Interviewer: The target is a SirA family protein from Pasteurellaceae.

Its sequence is: MDYQLNLTKYLCPLPIVMTKRAMMELAVGDSLTLDMNHSTSMRDIRQLCEQLNYSLTLLENSDKHFKLRIQK

The starting nanobody is: QVQLQESGGGLVQPGGSLRLSCAASGFTFSDHNMNWVRQAPEKGLEWVSAIDSRDGNTYYKDSVKGRFTVSRDNAKNTLYLQMNSLKPEDAAQYYCAKFMASRRGLEFYRGQGTQVTVSS

Modelled complex:
């Protein structure tokens, strides 16, 4: 399944922790689509995905927010 | 229908201890990972601790390691946070929380919270 989680109201470092914990809720083959504000670094999300062997796709990037998909 | 109700907060002196409880209902508690989060006045929400449902592994924010212990009693549908050696910086509203997965989304659900105040 693809799940959506809006984290735009949270500031770093909470969105990183929430992303990690949310991915633990998902089964292999599930994906998580995230909205985040720019207080969270794309680099930090990318590093998390590399460490945990998840695929990361940037879906949207605007001046205020960005949207990612993480595949488990 | 999901309900999380925190209790056990109060006023303690620095170095004191408190045990927080979170009564859960409306879902199969034993199947779900649980979290403690906190928020001090005029501060953002801060993650504190987690406990996994399947293996019981526990996780802690670095500043509380060795002082806080998260545990769960699946038979009573209750999550606990034992807080020892409390410091003024631990004062906050404490919430138990979980992710709610649905067919259309994932939400971070938390209760109303319980207040922890640390003062001499």
């Amino acid at each position: 399944m693809d799940y959506q989680l809006n984290l735009t109201k949270y500031l770093c470092p909470l969105p990183i922790v929430m992303t990690k914990r949310a991915m633990m809720e998902l089964a292999v083959g599930d994906s998580l689509t995230l909205d985040m504000n720019h207080s969270t670094s794309m680099r930090d999300i990318r590093q998390l995905c590399e460490q945990l062997n998840y695929s990361l796709t940037l879906l949207e990037n605007s001046d205020k927010h960005f949207k990612l998909r993480i595949q488990k | 229908q999901v309900q999380l109700q925190e209790s056990g907060g109060g006023l303690v002196q620095p170095g004191g201890s408190l045990r927080l409880s979170c009564a859960a209902s409306g879902f199969t508690f034993s199947d779900h990972n649980m979290n403690w989060v906190r928020q001090a006045p005029e501060k953002g929400l801060e993650w504190v601790s987690a406990i996994d449902s399947r293996d019981g592994n526990t996780y802690y924010k670095d500043s509380v390691k060795g002082r806080f212990t998260v545990s769960r009693d699946n038979a009573k549908n209750t999550l606990y946070l034992q807080m020892n050696s409390l410091k003024p910086e631990d004062a906050a509203q404490y919430y138990c929380a979980k992710f709610m997965a649905s067919r259309r989304g994932l939400e971070f659900y938390r209760g109303q919270g319980t207040q922890v105040t640390v003062s001499s």

Designer: All structures and binding outcomes here are predictions, so experiments might show something different.

Interviewer: The first trial is A50W. In the binder's CDR2, Ala50 only grazes target Arg21. Is predicted binding stronger or weaker?

Designer: Much weaker, and no reliable bound structure emerges. Tryptophan probably needs more room than this spot offers. The starting design remains the incumbent, the best so far.

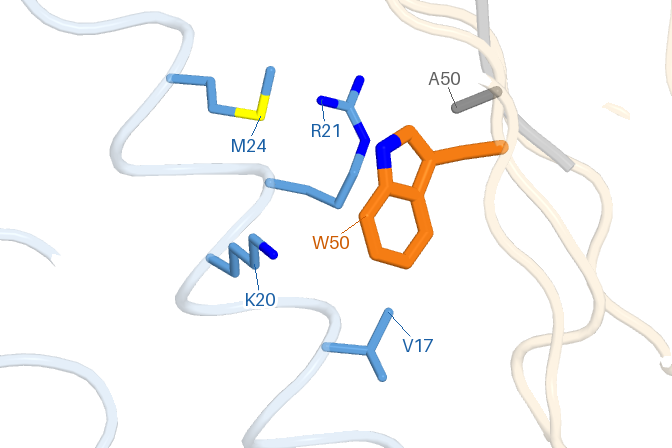
A50W near target Val17, Lys20, Arg21 and Met24, with the old side chain gray, the new one orange and target residues blue. Only one of the repeated predictions is pictured each time, with dashes for its possible hydrogen bonds; the description keeps to bonds found in a majority of the models.

Interviewer: F99W changes CDR3's Phe99, which rests against target Leu5, Met18, Arg21, Ala22 and Glu25. Does modelled binding drop?

Designer: Yes, steeply, and the nanobody's placement becomes uncertain. This patch, spanning the target's helix and strand, may fit a single ring but not a fused pair.

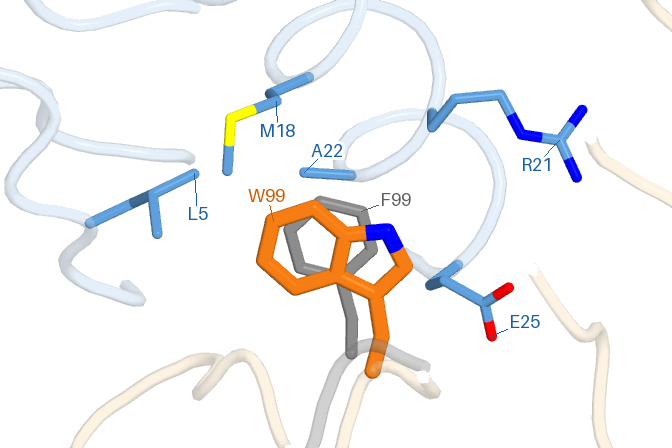
F99W with target Leu5, Met18, Arg21, Ala22 and Glu25.

Interviewer: CDR3's Leu106 touches target Leu5 and Ala22, and its backbone hydrogen-bonds to that of target Gln4. What is the net effect of L106V?

Designer: A loss in predicted binding, with no dependable pose. Valine is shorter and branches nearer the backbone, so it may fill that hydrophobic space poorly.

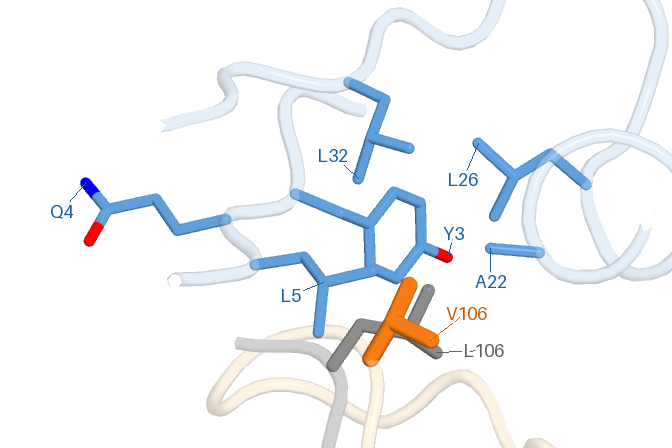
L106V with target residues including Gln4, Leu5 and Ala22.

Interviewer: CDR1's Met34 has no steady target contact, while CDR2's Asp52 forms a salt bridge with target Arg21. What is the impact of M34D+D52K?

Designer: Computed binding strength decreases sharply, leaving no trustworthy complex. Lysine could repel the arginine, and aspartate could disturb the nanobody's fold, but this trial cannot separate the two.

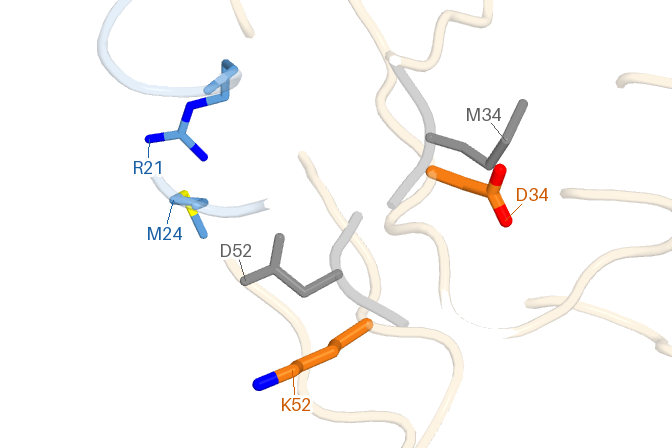
M34D+D52K with target Arg21 and Met24.

Interviewer: Ala101 in CDR3 just brushes target Tyr3. Is binding impaired by A101W?

Designer: Yes, severely in the prediction. There is no clear pose to inspect, but crowding against the target is plausible.

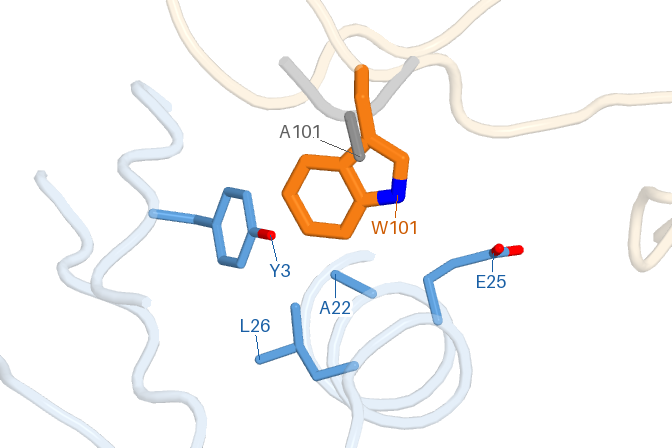
A101W with target Tyr3, Ala22, Glu25 and Leu26.

Interviewer: S102M+L106Y alters CDR3's Ser102, which lacks a stable target contact, and Leu106, which meets target Gln4, Leu5 and Ala22. Stronger or weaker?

Designer: Predicted binding is far weaker, and the pose is unresolved. Tyrosine may be too bulky for the leucine's place, though either mutation could be responsible.

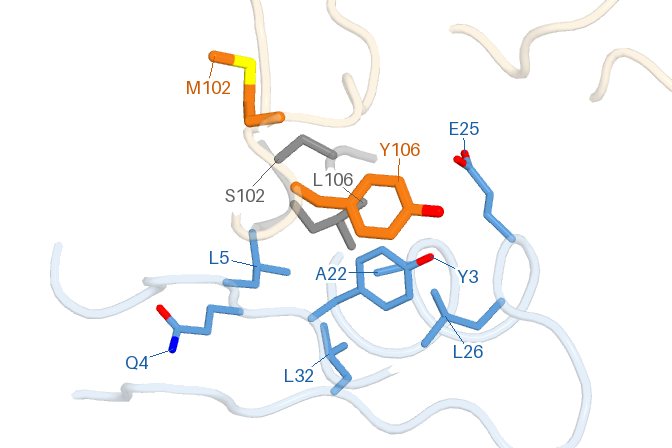
S102M+L106Y with target residues including Gln4, Leu5 and Ala22.

Interviewer: F99Q puts an amide where the binder's ring meets target Leu5 and the helix. Does binding drop?

Designer: Yes, it is predicted to drop heavily, with no convincing complex. Polar glutamine probably cannot replace the ring's broad hydrophobic surface.

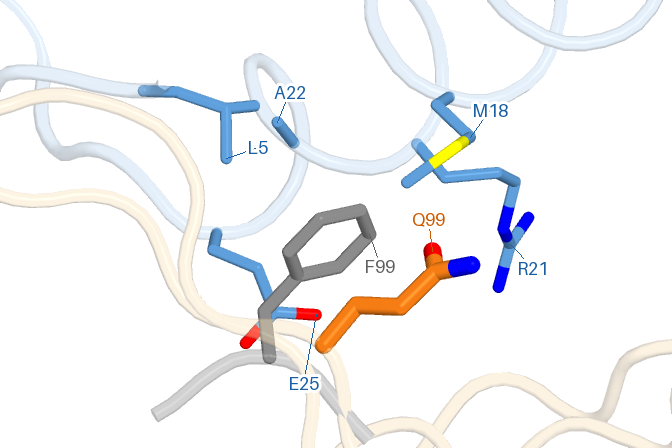
F99Q laid onto the earlier design's pose, with target Leu5, Met18, Arg21, Ala22 and Glu25.

Interviewer: What is the net effect of S102G, at the CDR3 serine with no regular target partner?

Designer: A net loss in modelled binding. Glycine has no steady partner either, so contacts don't explain it. Perhaps the loop becomes too flexible.

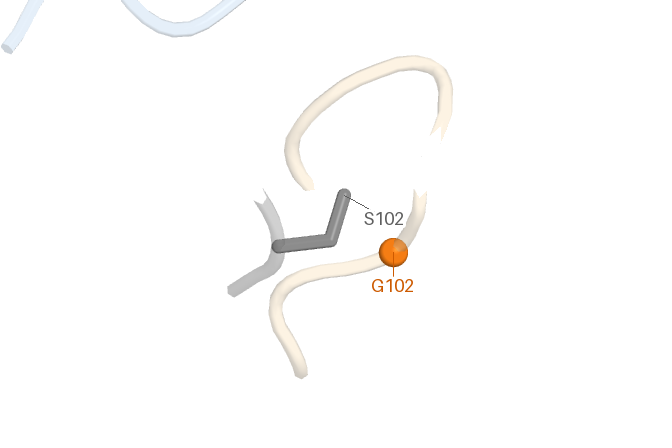
S102G, with no target residue close enough to draw.

Interviewer: Next door, binder Arg103 also makes no lasting target contact. How does R103P affect binding strength?

Designer: Predicted strength is about the same, so the incumbent stays. Proline doesn't engage the target either, which may explain the tolerance. Binder Asn33 loses its packing against target Glu25 at no evident cost.

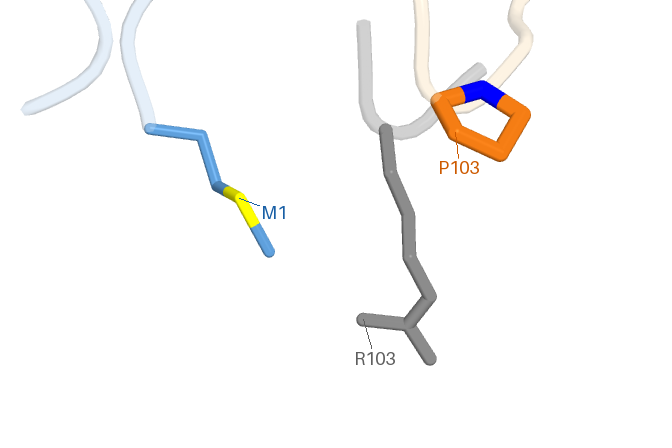
R103P with target Met1.

Interviewer: M34Q replaces CDR1's methionine, which has no consistent contact with the target. Is binding impaired?

Designer: Yes, computed binding is greatly impaired, and no firm pose appears. This position usually points into a nanobody's core, so a polar replacement may unsettle the support for the binding loops.

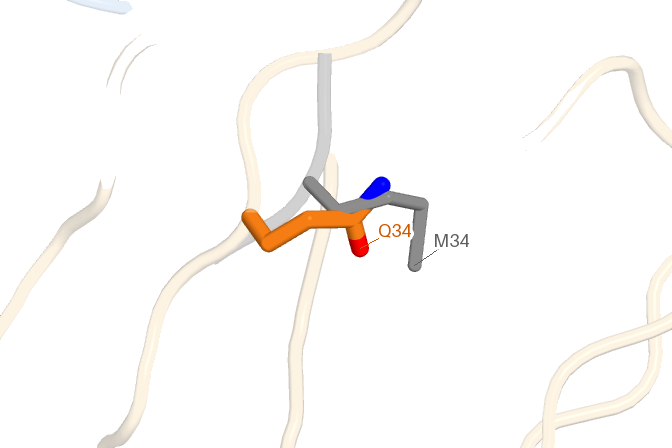
M34Q, with no target residue near enough to show.

Interviewer: A50D+F99H changes both the binder's alanine beside target Arg21 and its phenylalanine on the patch around target Met18. Stronger or weaker?

Designer: Much weaker by prediction, without a credible pose. Histidine is more polar than phenylalanine, and aspartate may be costly to bury, but their shares are unknown.

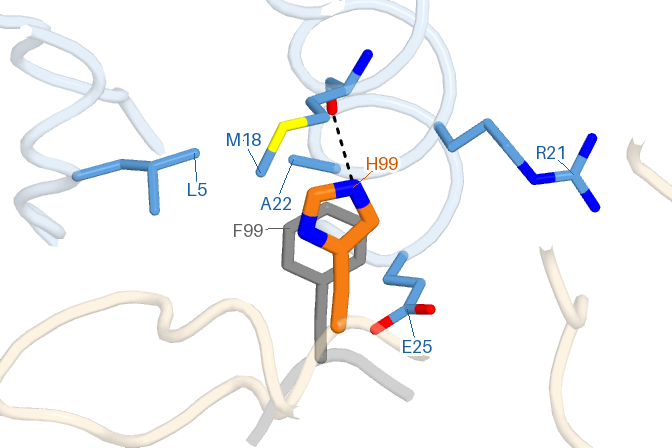
F99H with target Leu5, Met18, Arg21, Ala22 and Glu25.

Interviewer: CDR1's Asn35 hydrogen-bonds to target Arg21. Does binding drop with N35W?

Designer: Yes, modelled binding plunges and the arrangement is unclear. Tryptophan lacks asparagine's hydrogen-bond-accepting side-chain oxygen and probably crowds the helix.

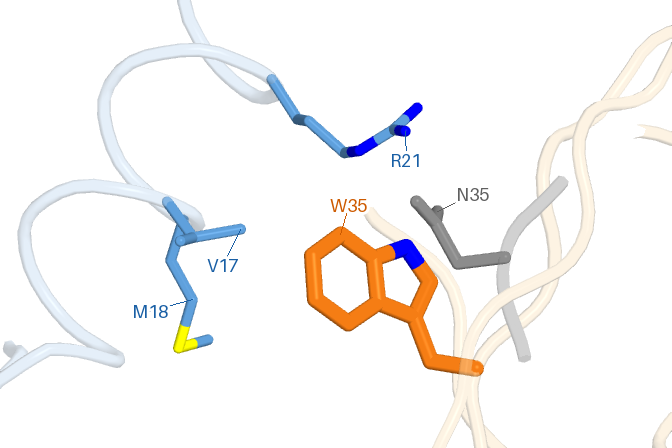
N35W with target Val17, Met18 and Arg21.

Interviewer: What is the net effect of M34D alone, at the binder methionine that stays off the target?

Designer: A large predicted loss, again with no reliable pose. Like glutamine, aspartate probably disrupts the core. This mutation could account for the M34D+D52K result by itself, so the effect of D52K remains unknown.

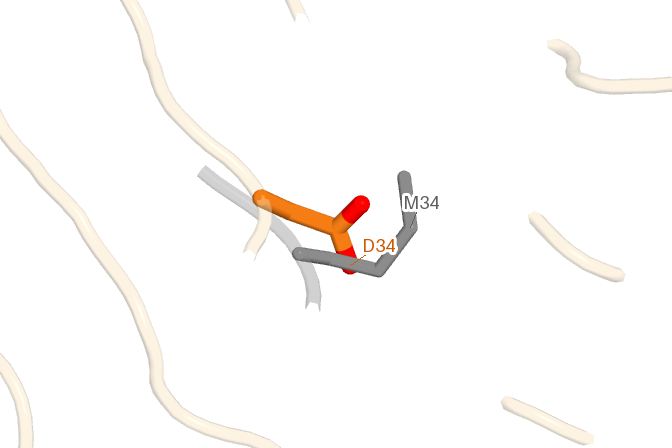
M34D, with no target residue within drawing distance.

Interviewer: F99E swaps the binder's ring, lying against target Leu5 and the helix, for an acid. What is the impact?

Designer: Expected binding strength decreases greatly, and no pose is dependable. Having target Arg21 nearby doesn't rescue the charge. Together, the replacements suggest that both phenylalanine's shape and its nonpolar character matter.

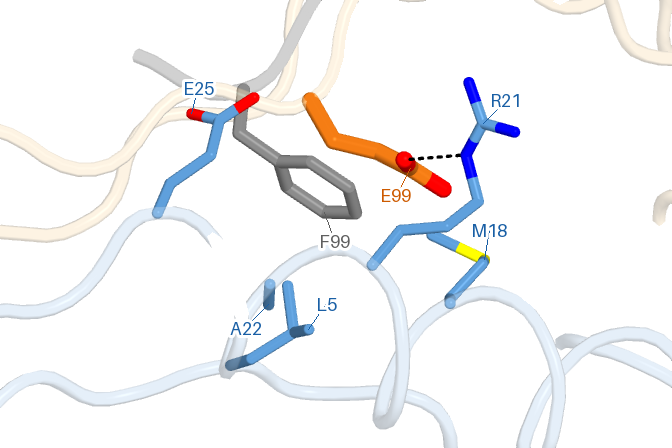
F99E with target Leu5, Met18, Arg21, Ala22 and Glu25.

Interviewer: CDR1's Asn33 leans on target Glu25 and hydrogen-bonds to it. Is binding impaired by N33R?

Designer: Yes, the prediction shows severe impairment and no settled complex. Arginine could in principle pair with the glutamate, but it may be too long, or be repelled by target Arg21.

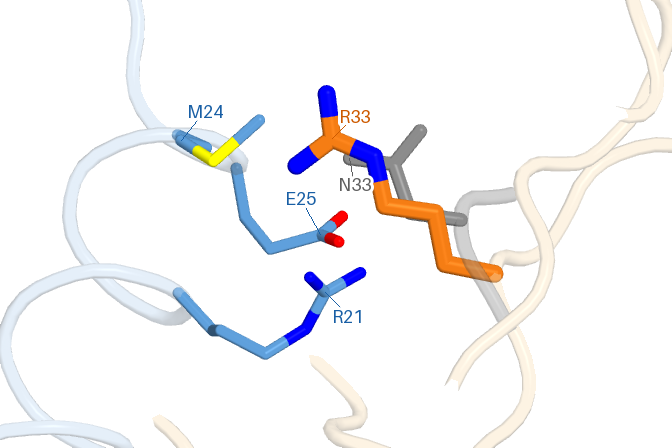
N33R with target Arg21, Met24 and Glu25.

Interviewer: Y59D changes CDR2's Tyr59, which lies against target Met24. Stronger or weaker?

Designer: Stronger, as computed. Asp59 trades that contact for a salt bridge with target Lys20. An acid likely suits this part of the helix, where Lys20 and Arg21 both carry positive charge. This variant becomes the incumbent.

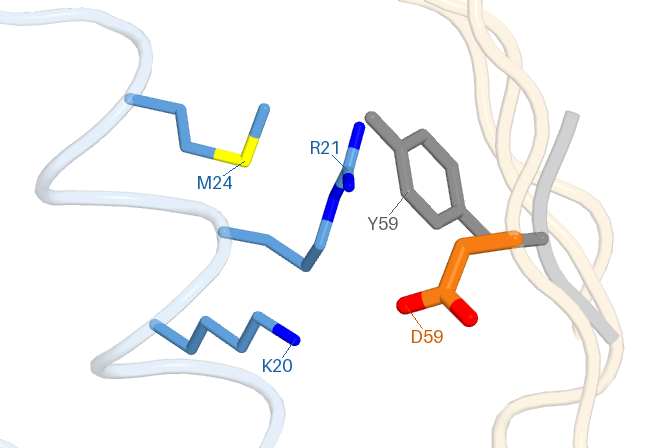
Y59D with target Lys20, Arg21 and Met24.

Interviewer: On that background comes D52Q+R104G. Binder Asp52 pairs with target Arg21, and CDR3's Arg104 skims target Gln4. Does binding drop?

Designer: No, predicted binding climbs, and both mutations carry forward. Gln52 settles against target Met24, Gly104 makes a backbone-to-backbone hydrogen bond with target Gln4, and binder Asp59 gains a salt bridge to target Arg21. That bridge may replace the lost one while CDR3 draws closer to the strand, but neither mutation can be credited alone.

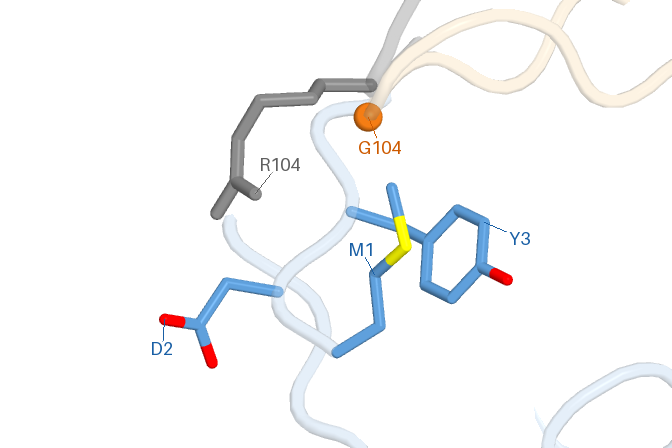
R104G with target Met1, Asp2 and Tyr3.

Interviewer: CDR3's Gly105 makes only glancing contact with target Tyr3 and Gln4. What is the net effect of adding G105I to the incumbent?

Designer: A gain in modelled binding, so it is kept. Ile105 presses against target Gln4, and binder Ala101 now rests on target Tyr3. Isoleucine adds contact surface and favors an extended backbone, which may steady the loop along the strand.

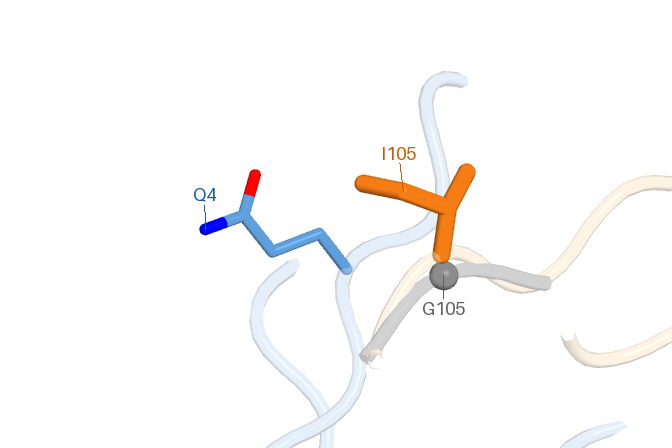
G105I with target Gln4.

Interviewer: Binder Gly104 hydrogen-bonds to the backbone of target Gln4. What is the impact of G104S?

Designer: Computed binding strength is essentially unaffected, and the incumbent keeps glycine. Serine preserves the backbone bond, which may be what counts here. Binder Ala101 and Leu106 lose their packing against target Tyr3 and Ala22, respectively, without a clear penalty.

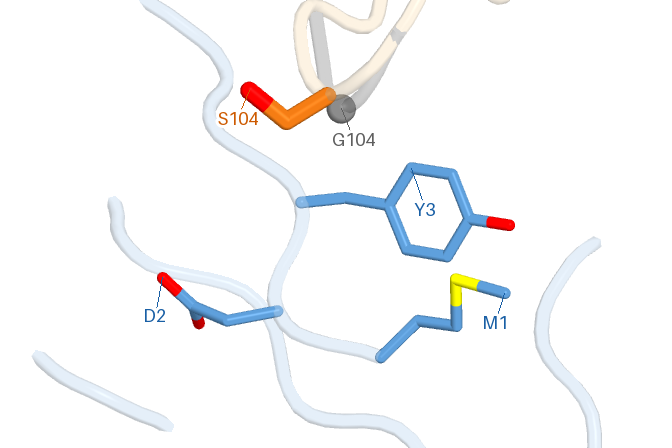
G104S with target Met1, Asp2 and Tyr3.

Interviewer: Which design is best overall?

Designer: Y59D+D52Q+R104G+G105I, which is predicted to bind far better than the start and has a confidently modelled interface.

Its sequence is: QVQLQESGGGLVQPGGSLRLSCAASGFTFSDHNMNWVRQAPEKGLEWVSAIQSRDGNTDYKDSVKGRFTVSRDNAKNTLYLQMNSLKPEDAAQYYCAKFMASRGILEFYRGQGTQVTVSS

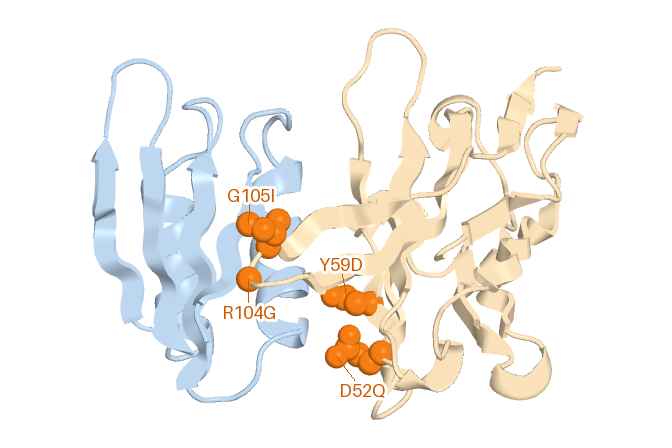
The final complex, with the target pale blue, the binder pale orange and side chains that differ from the start as orange spheres.

Interviewer: What does this target want from a binder?

Designer: The predictions favor a closely fitted hydrophobic center, with binder Phe99 against target Leu5 and the helix, and binder Leu106 on target Leu5 and Ala22. Binder Leu45, Trp47 and Phe108 extend that surface to target Leu14, Val17 and Met18, respectively, though no trial varies them.

Along the helix, they favor an acid at binder position 59 for target Lys20 and Arg21, and the compact amide of binder Asn33 for target Glu25. Along the strand, they favor backbone hydrogen bonds from binder positions 104 and 106 to target Gln4, with glycine or serine at 104 and isoleucine at 105.

On the binder, they argue against tryptophan at 35, 50 or 101, arginine at 33, glycine at 102, valine at 106, and larger or more polar replacements for Phe99. They also favor keeping binder Met34, which probably supports the interface from inside the fold.